Q: What surface of the target does the binder cover?

A: The target is a DUF4354 family protein from Klebsiella, and the modelled site spans several strands, nearby loops and a short helical stretch. All structures and outcomes here are computed predictions, not laboratory measurements.

Q: The binder is an antibody Fv, with heavy chain (HC) and light chain (LC) each numbered sequentially.

The target is: MFSRKIKIFSLFLSLMAAGQAISAVKSPDVTVYAQKEGAGSVWNSVTGKAEHLLSYQVTVNNNSSEPLVPGKDNKMCFYLDDNMGKTLMGHGIQLELLSPYKPGESRTGVIYFSSTEPDMLSLPYVKLGLGSQCK

The starting design is: VH: QVQLVQSGAEVKKPGASVKVSCKASGYPSSLYRINWMRQAPGQGLEWMGWISLLNGGTKYADKFQGRVTFTLDTSISTAYMELSRLRSDDTAVYYCARSFILFPPDLGYWGQGTLVTVSS VL: DVVMTQSPLSLPVTLGQPASISCRSSQSLLDSKGNNYLHWYLQKPGQSPQLLIYKASNRLSGVPDRFSGSGSGTDFTLKISRVEAEDVGVYYCMQGLYEPITFGQGTKLEIK

This is the structural model for those sequences.
Amino acid sequence: MFSRKIKIFSLFLSLMAAGQAISAVKSPDVTVYAQKEGAGSVWNSVTGKAEHLLSYQVTVNNNSSEPLVPGKDNKMCFYLDDNMGKTLMGHGIQLELLSPYKPGESRTGVIYFSSTEPDMLSLPYVKLGLGSQCK
Amino acid sequence: QVQLVQSGAEVKKPGASVKVSCKASGYPSSLYRINWMRQAPGQGLEWMGWISLLNGGTKYADKFQGRVTFTLDTSISTAYMELSRLRSDDTAVYYCARSFILFPPDLGYWGQGTLVTVSS
Amino acid sequence: DVVMTQSPLSLPVTLGQPASISCRSSQSLLDSKGNNYLHWYLQKPGQSPQLLIYKASNRLSGVPDRFSGSGSGTDFTLKISRVEAEDVGVYYCMQGLYEPITFGQGTKLEIK
């Protein structure tokens, strides 16, 4: 059983009239490590299609001096990405990952990706999104 | 952001049926169940069962077996609960809430509720 | 079915004072990994239930830190360190380990 750690760097630009430079400078202080946990498929008999599944155990680190508070005003999401415009948004996010993070705090939890297209689960990078990145 | 939006309030006579809708929006996935609960006026919460968005499978609480039916319209991301042979004690607010099929349910996302009044 | 028993059922509290609500399960809600599948909800007047605490002790994002949950197995407690006017409503515990999903009877918190 082999763990593959994927280090993810997320850069977020938050444009605000008064505080935009401060927010943008602080965004690289949130890091995510992801290890593939499992893979599988299930038959979706409602749609008549196979759903392919991929799960990761992720650790989110708030390395900033400010709290990270996921919520309706600062959504947190995870996605697979190829850095060339292809993305797959994740679902099935354990609530532990969506709880508040004190400065310096880390949280670990499981996330799931699913697709009817197995090639979408081969996208190599697991990324953390905040705010507008969580379309 | 997951949002569950339910159909509007209904007034029904005893013996009729009611069909309540629950439309899911946000980060869509077929890996959820839609759970149904009800709450009679001044009373607590009572689980009625669920329907799986993955396979259309259903589970009904024993109390409602034979009177309740859950269905789906996946083309509009909507689950339905139909309760038949209505009685006055079926007057309640009906809620939908979702759970992810691969986690034990924590019911973090609820619809706004649908009041069903059964009176002659 | 797993029976969830709350105490008290009515809880009048003076603003700024602590409050405590007990929930007892007829079966253990603890799994082999150390998780307790006991969740706490607040239903404010005229609203849907809102999840406050999941897995016995974890606050949901946006829930004030004056709320805390504790307990394991069959006995669980929700505490509010300093009650505020916005805390008025009915509190429910719910177990998510066994089907059917079951709720406690509710605890109505009122400002006296």

If HC Tyr27 goes to Leu, is the binder predicted to hold on more firmly?

A: The start has no reliable pose, so Tyr27 has no assignable contacts. With Leu, the predicted hold is less firm. The pose stays uncertain, leaving the drop unexplained.

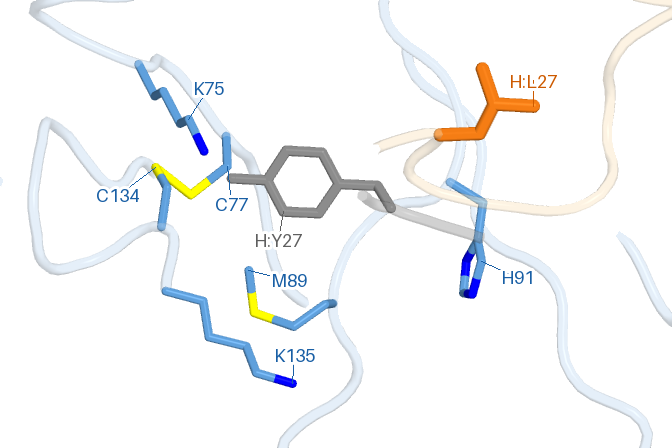
HC Tyr27 to Leu near target Lys75, Met89 and His91, with the old side chain gray, the new one orange and target residues blue. Throughout, dashed lines are the polar contacts of just the one model drawn; the discussion ignores those that don't recur across predictions.

Q: Is pairing HC Leu31 to Ile with HC Phe100 to Tyr predicted to strengthen or weaken binding?

A: To weaken it. Neither design docks convincingly, and the two effects cannot be separated.

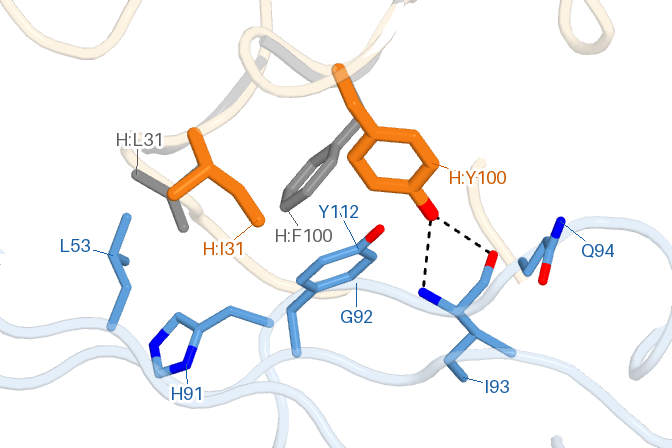
HC Leu31 to Ile and Phe100 to Tyr, overlaid near target Leu53, His91 and Tyr112.

Q: Does HC Asp106 to Glu, with LC Asn58 to Lys, leave predicted binding intact?

A: No, it impairs it. One swap lengthens an acid and the other adds positive charge, but no settled pose shows which matters.

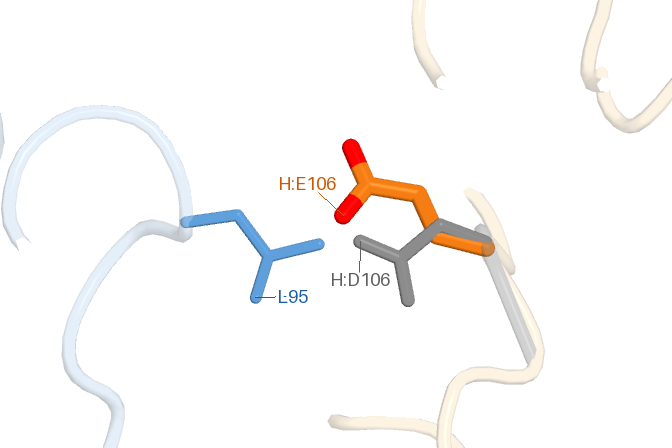
HC Asp106 to Glu, overlaid near target Leu95.

Q: True or false: with HC Tyr27 to Asp, predicted binding falls below that of the current lead, still the start.

A: True, again without a trustworthy pose. Both a hydrophobic and an acidic replacement trail Tyr, so its ring may be useful.

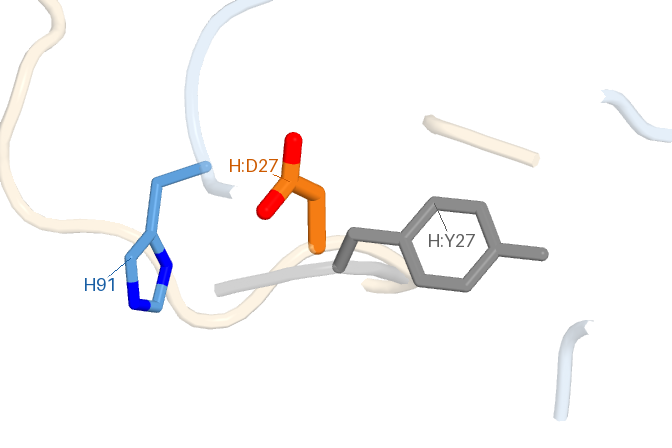
HC Tyr27 to Asp, overlaid near target His91.

Q: Would HC Ser29 to Thr plus HC Phe103 to Ser give a firmer hold?

A: No, the predicted hold is looser. The pair adds a methyl to CDR-H1 and strips a ring from CDR-H3, with no dependable contacts to explain the result.

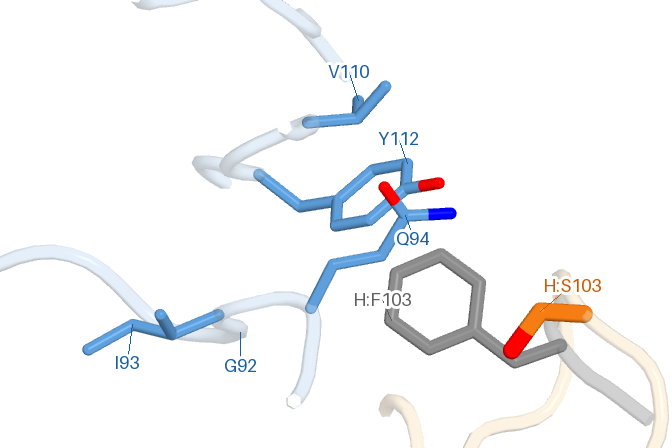
HC Phe103 to Ser near target Ile93, Val110 and Tyr112.

Q: Does HC Leu102 to Gly, with LC Tyr98 to Gln, strengthen or weaken binding?

A: It is predicted to weaken it. Both swaps remove hydrophobic surface, but the binder's placement remains unresolved, and so does the cause.

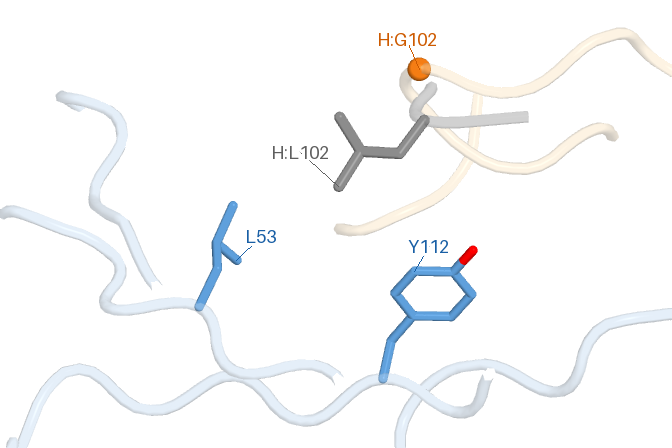
HC Leu102 to Gly near target Leu53 and Tyr112.

Q: Does HC Gly108 to Val, in CDR-H3, leave binding intact?

A: Yes, and predicted binding improves greatly. The binder now takes a well-defined pose, with Val108 against Leu95 in the target's helix. Valine probably supplies a hydrophobic contact that glycine cannot, and may also stiffen the loop. This candidate becomes the current lead.

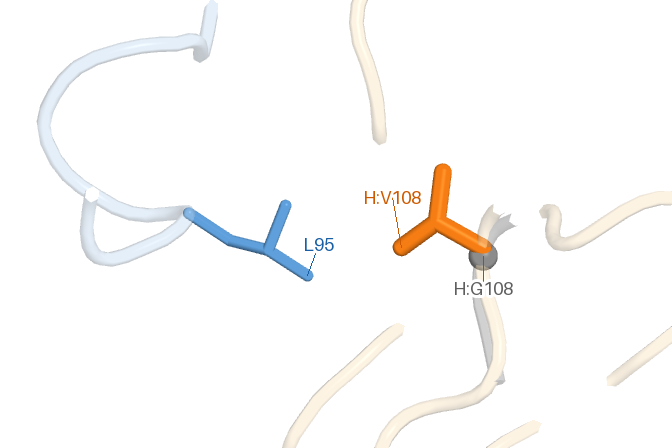
HC Gly108 to Val, overlaid near target Leu95.

Q: True or false: HC Phe100 to Ile with LC Tyr98 to Phe binds less well than the current lead.

A: HC Phe100 rests against target His91, Gly92 and Tyr112, while LC Tyr98, in CDR-L3, has no consistent contact. True: predicted binding is far weaker, and the defined pose disappears. Losing the flat ring at HC 100 is a plausible cause, but neither swap is tested alone.

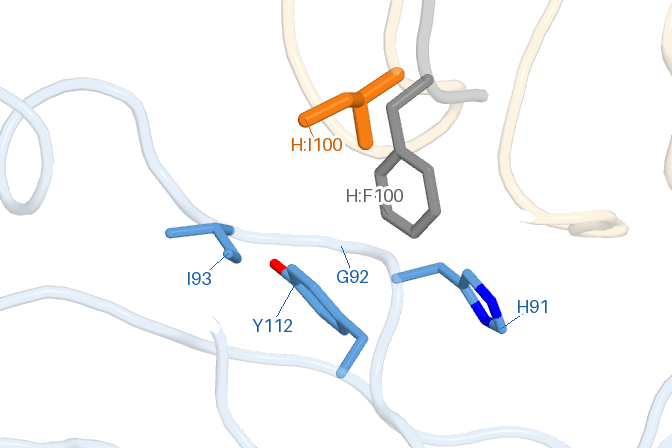
HC Phe100 to Ile near target His91, Gly92 and Tyr112.

Q: Would LC Ser61 to His, again with LC Tyr98 to Phe, hold more firmly?

A: Ser61, in CDR-L2, hydrogen-bonds to the backbone of target Pro70 and Leu98 and touches Pro100. The candidate is predicted to hold far less firmly, with no reliable pose. Histidine may be too bulky for that niche, though the Tyr98 swap, shared with the previous candidate, could also be responsible.

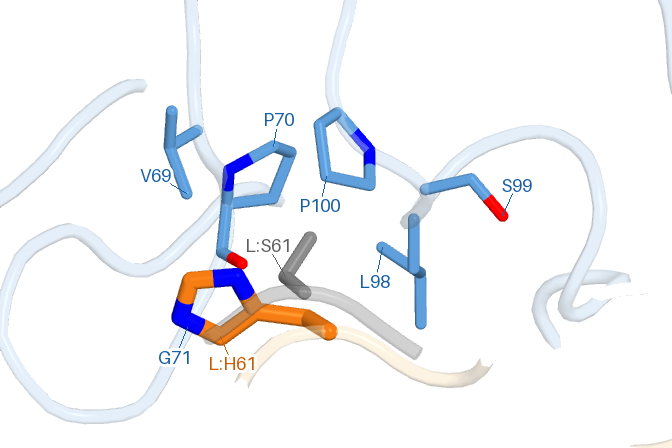
LC Ser61 to His near target Pro70, Leu98 and Pro100.

Q: Does HC Leu102 to Phe strengthen or weaken binding?

A: In the current lead, Leu102 contacts target Tyr112. The swap is predicted to strengthen binding. Phe102 reaches target Leu53 as well as Tyr112, and neighboring HC Phe103 gains target Val110. The larger ring seems to cover these strands more fully. The current lead now carries HC Val108 and Phe102.

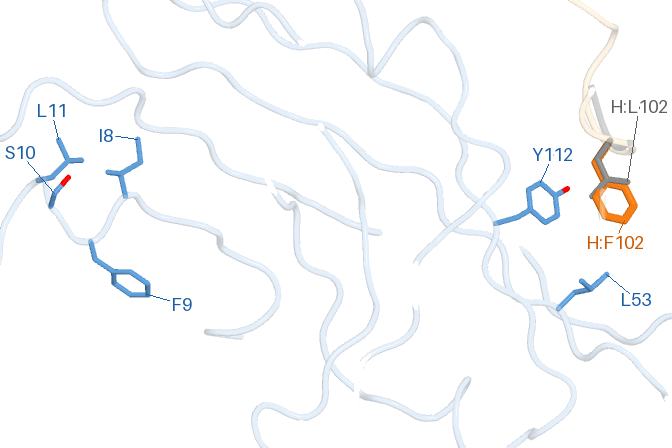
HC Leu102 to Phe near target Leu53 and Tyr112.

Q: Does HC Leu107 to Phe leave binding intact?

A: Leu107, also in CDR-H3, makes no lasting target contact. Predicted binding is essentially untouched. Phe finds no partner either, which probably explains the tolerance, although HC Phe103 loses target Val110. The swap is not kept.

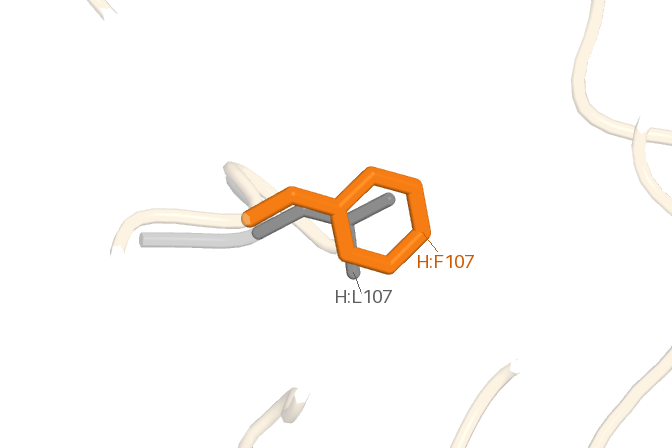
HC Leu107 to Phe, with no target residue close enough to draw.

Q: True or false: HC Phe102 to Trp with LC Tyr54 to Ser falls short of the current lead.

A: Phe102 lies against target Leu53 and Tyr112. Tyr54, a framework residue, presses on target Leu95 and Glu96 and hydrogen-bonds to their backbone and to Ser99. True: computed binding is far weaker, and the pose becomes uncertain. Serine is probably too short to replace those contacts, and tryptophan may crowd its site, but their shares are unknown.

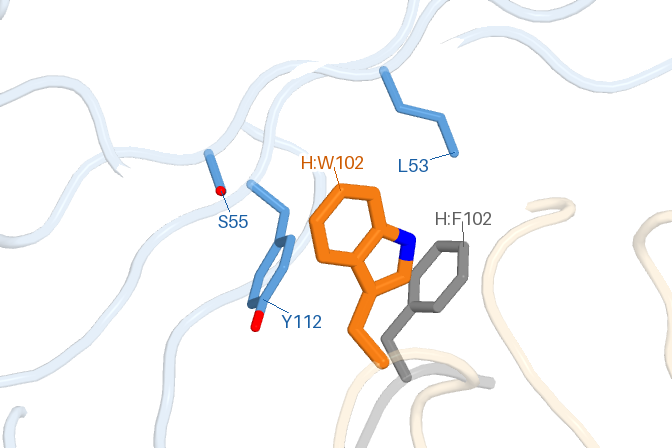
HC Phe102 to Trp near target Leu53, Ser55 and Tyr112.

Q: Would HC Phe103 to Asn tighten the hold?

A: Phe103 spreads across target Gly92, Ile93, Gln94, Val110 and Tyr112. With Asn, the predicted hold is far looser, and none of those contacts persists. HC Leu72 picks up target Val46, but HC Ser30 loses target Asn44, HC Phe100 loses target His91, and LC Ser61 loses target Leu98. A small polar amide apparently cannot fill the ring's place, and the wider interface shifts.

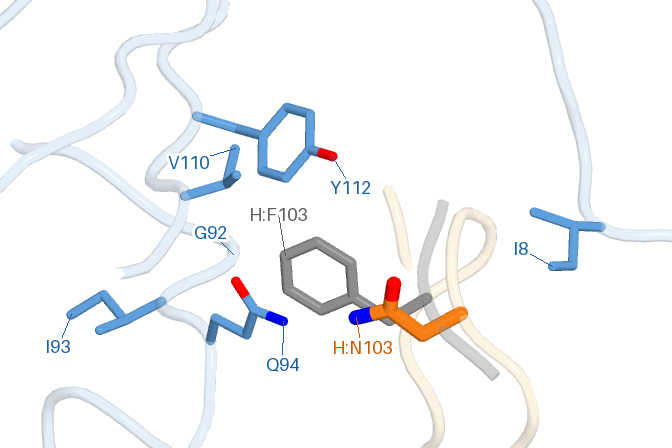
HC Phe103 to Asn near target Gly92, Ile93, Gln94, Val110 and Tyr112.

Q: Does LC Leu60 to Ala strengthen or weaken binding?

A: Leu60, in CDR-L2, sits against target Leu95. The swap is predicted to weaken binding. Ala only grazes target Pro100, HC Phe103 loses target Ile93, and LC Ser61 loses its bond to target Leu98. Shortening the side chain likely opens the hydrophobic cover around Leu95.

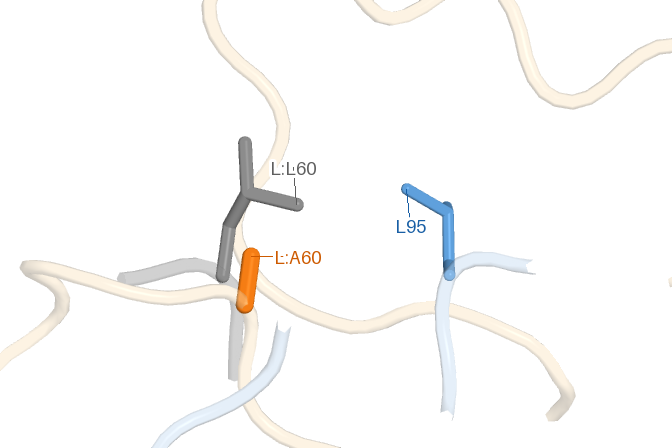
LC Leu60 to Ala near target Leu95.

Q: Does LC Tyr54 to Arg, by itself, leave binding intact?

A: This is the tyrosine that engages target Leu95, Glu96 and Ser99. No, predicted binding is severely impaired, and no clear pose remains. Although Glu96 is acidic, a flexible positive side chain seems a poor substitute for a ring that both packs and hydrogen-bonds. The Ser candidate fits that reading too.

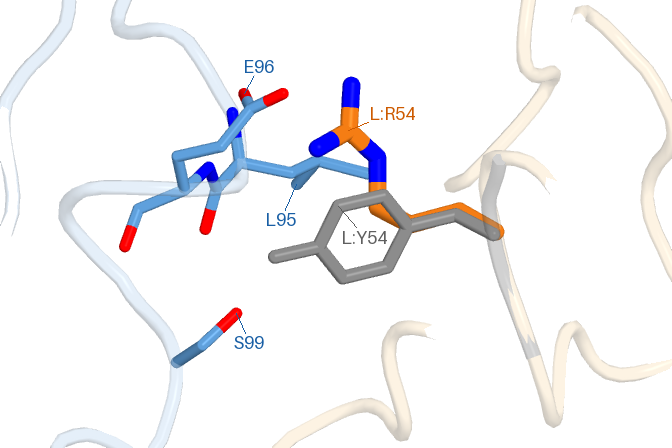
LC Tyr54 to Arg, overlaid near target Leu95, Glu96 and Ser99.

Q: True or false: HC Gly56 to Ala with LC Gly96 to Ala binds less well than the current lead.

A: These glycines, in CDR-H2 and CDR-L3, have no regular target partners. False: predicted binding is better. HC Ala56 just brushes target Val46, while LC Ala96 makes no steady contact. So little contact hardly explains the gain; either alanine might restrain its loop. Both swaps join the current lead.

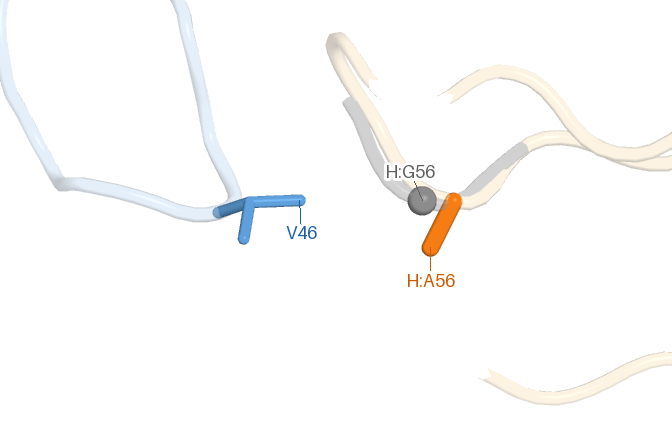
HC Gly56 to Ala near target Val46.

Q: Would HC Ser30 to Lys hold the target more firmly?

A: Ser30, in CDR-H1, hydrogen-bonds to target Asn44 and Glu51. No, the modelled hold is less firm. Lys merely skims Asn44 and forms no salt bridge with Glu51. Hydrogen bonds from HC Leu54 to target Ser45 and from LC Ser61 to target Leu98 also vanish. The spacing probably suits a short hydroxyl better than a long charged chain.

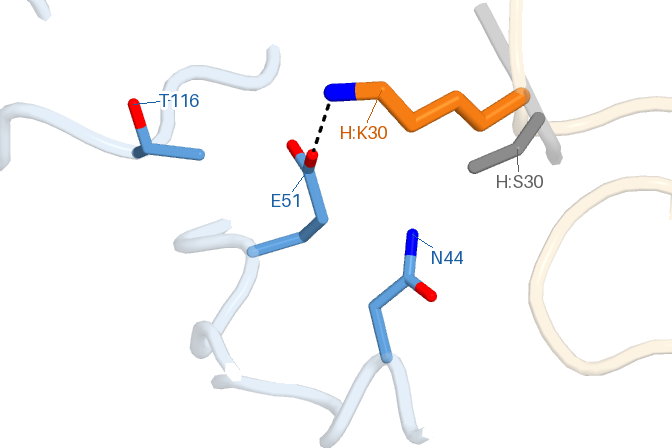
HC Ser30 to Lys near target Asn44 and Glu51.

Q: Which candidate ranks highest overall?

A: The one combining HC Gly56 to Ala, HC Leu102 to Phe, HC Gly108 to Val and LC Gly96 to Ala. It has a confidently modelled interface and is predicted to bind far better than the start.

Its sequence is: VH: QVQLVQSGAEVKKPGASVKVSCKASGYPSSLYRINWMRQAPGQGLEWMGWISLLNAGTKYADKFQGRVTFTLDTSISTAYMELSRLRSDDTAVYYCARSFIFFPPDLVYWGQGTLVTVSS VL: DVVMTQSPLSLPVTLGQPASISCRSSQSLLDSKGNNYLHWYLQKPGQSPQLLIYKASNRLSGVPDRFSGSGSGTDFTLKISRVEAEDVGVYYCMQALYEPITFGQGTKLEIK

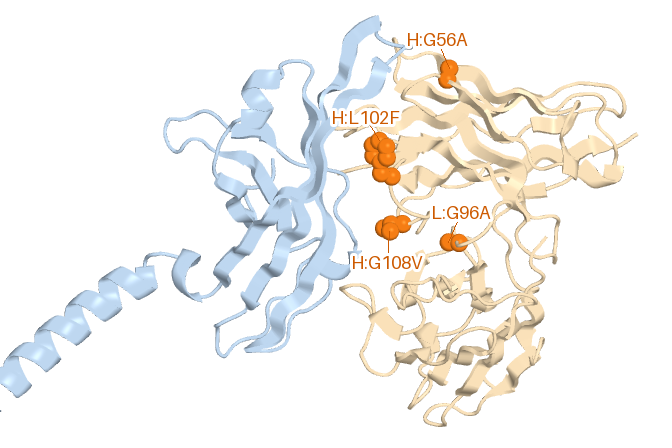
The whole final complex, with the target pale blue, the binder pale orange and side chains that differ from the start as orange spheres.

Q: What does this target want from a binder?

A: The predictions favor hydrophobic cover for target Leu95, from HC Val108 and LC Leu60, with HC Asp106 alongside. They favor tyrosine at LC 54 to pack on and hydrogen-bond to that helix, where LC Lys55 also forms a salt bridge with target Glu96.

Around target Tyr112, they favor aromatic rings at HC 100, 102 and 103, with single-swap evidence for the last two. Small hydroxyl side chains suit the polar sites at HC 30 and, less certainly, LC 61. HC Leu54 and Asn55 extend the interface through hydrogen bonds to target Ser45, and alanines at HC 56 and LC 96 are favored as a pair.

The predictions argue against shrinking the side chains around target Leu95, replacing HC Phe103 with a small polar residue, or putting a long positive side chain at HC 30 or LC 54 just because a target glutamate is near.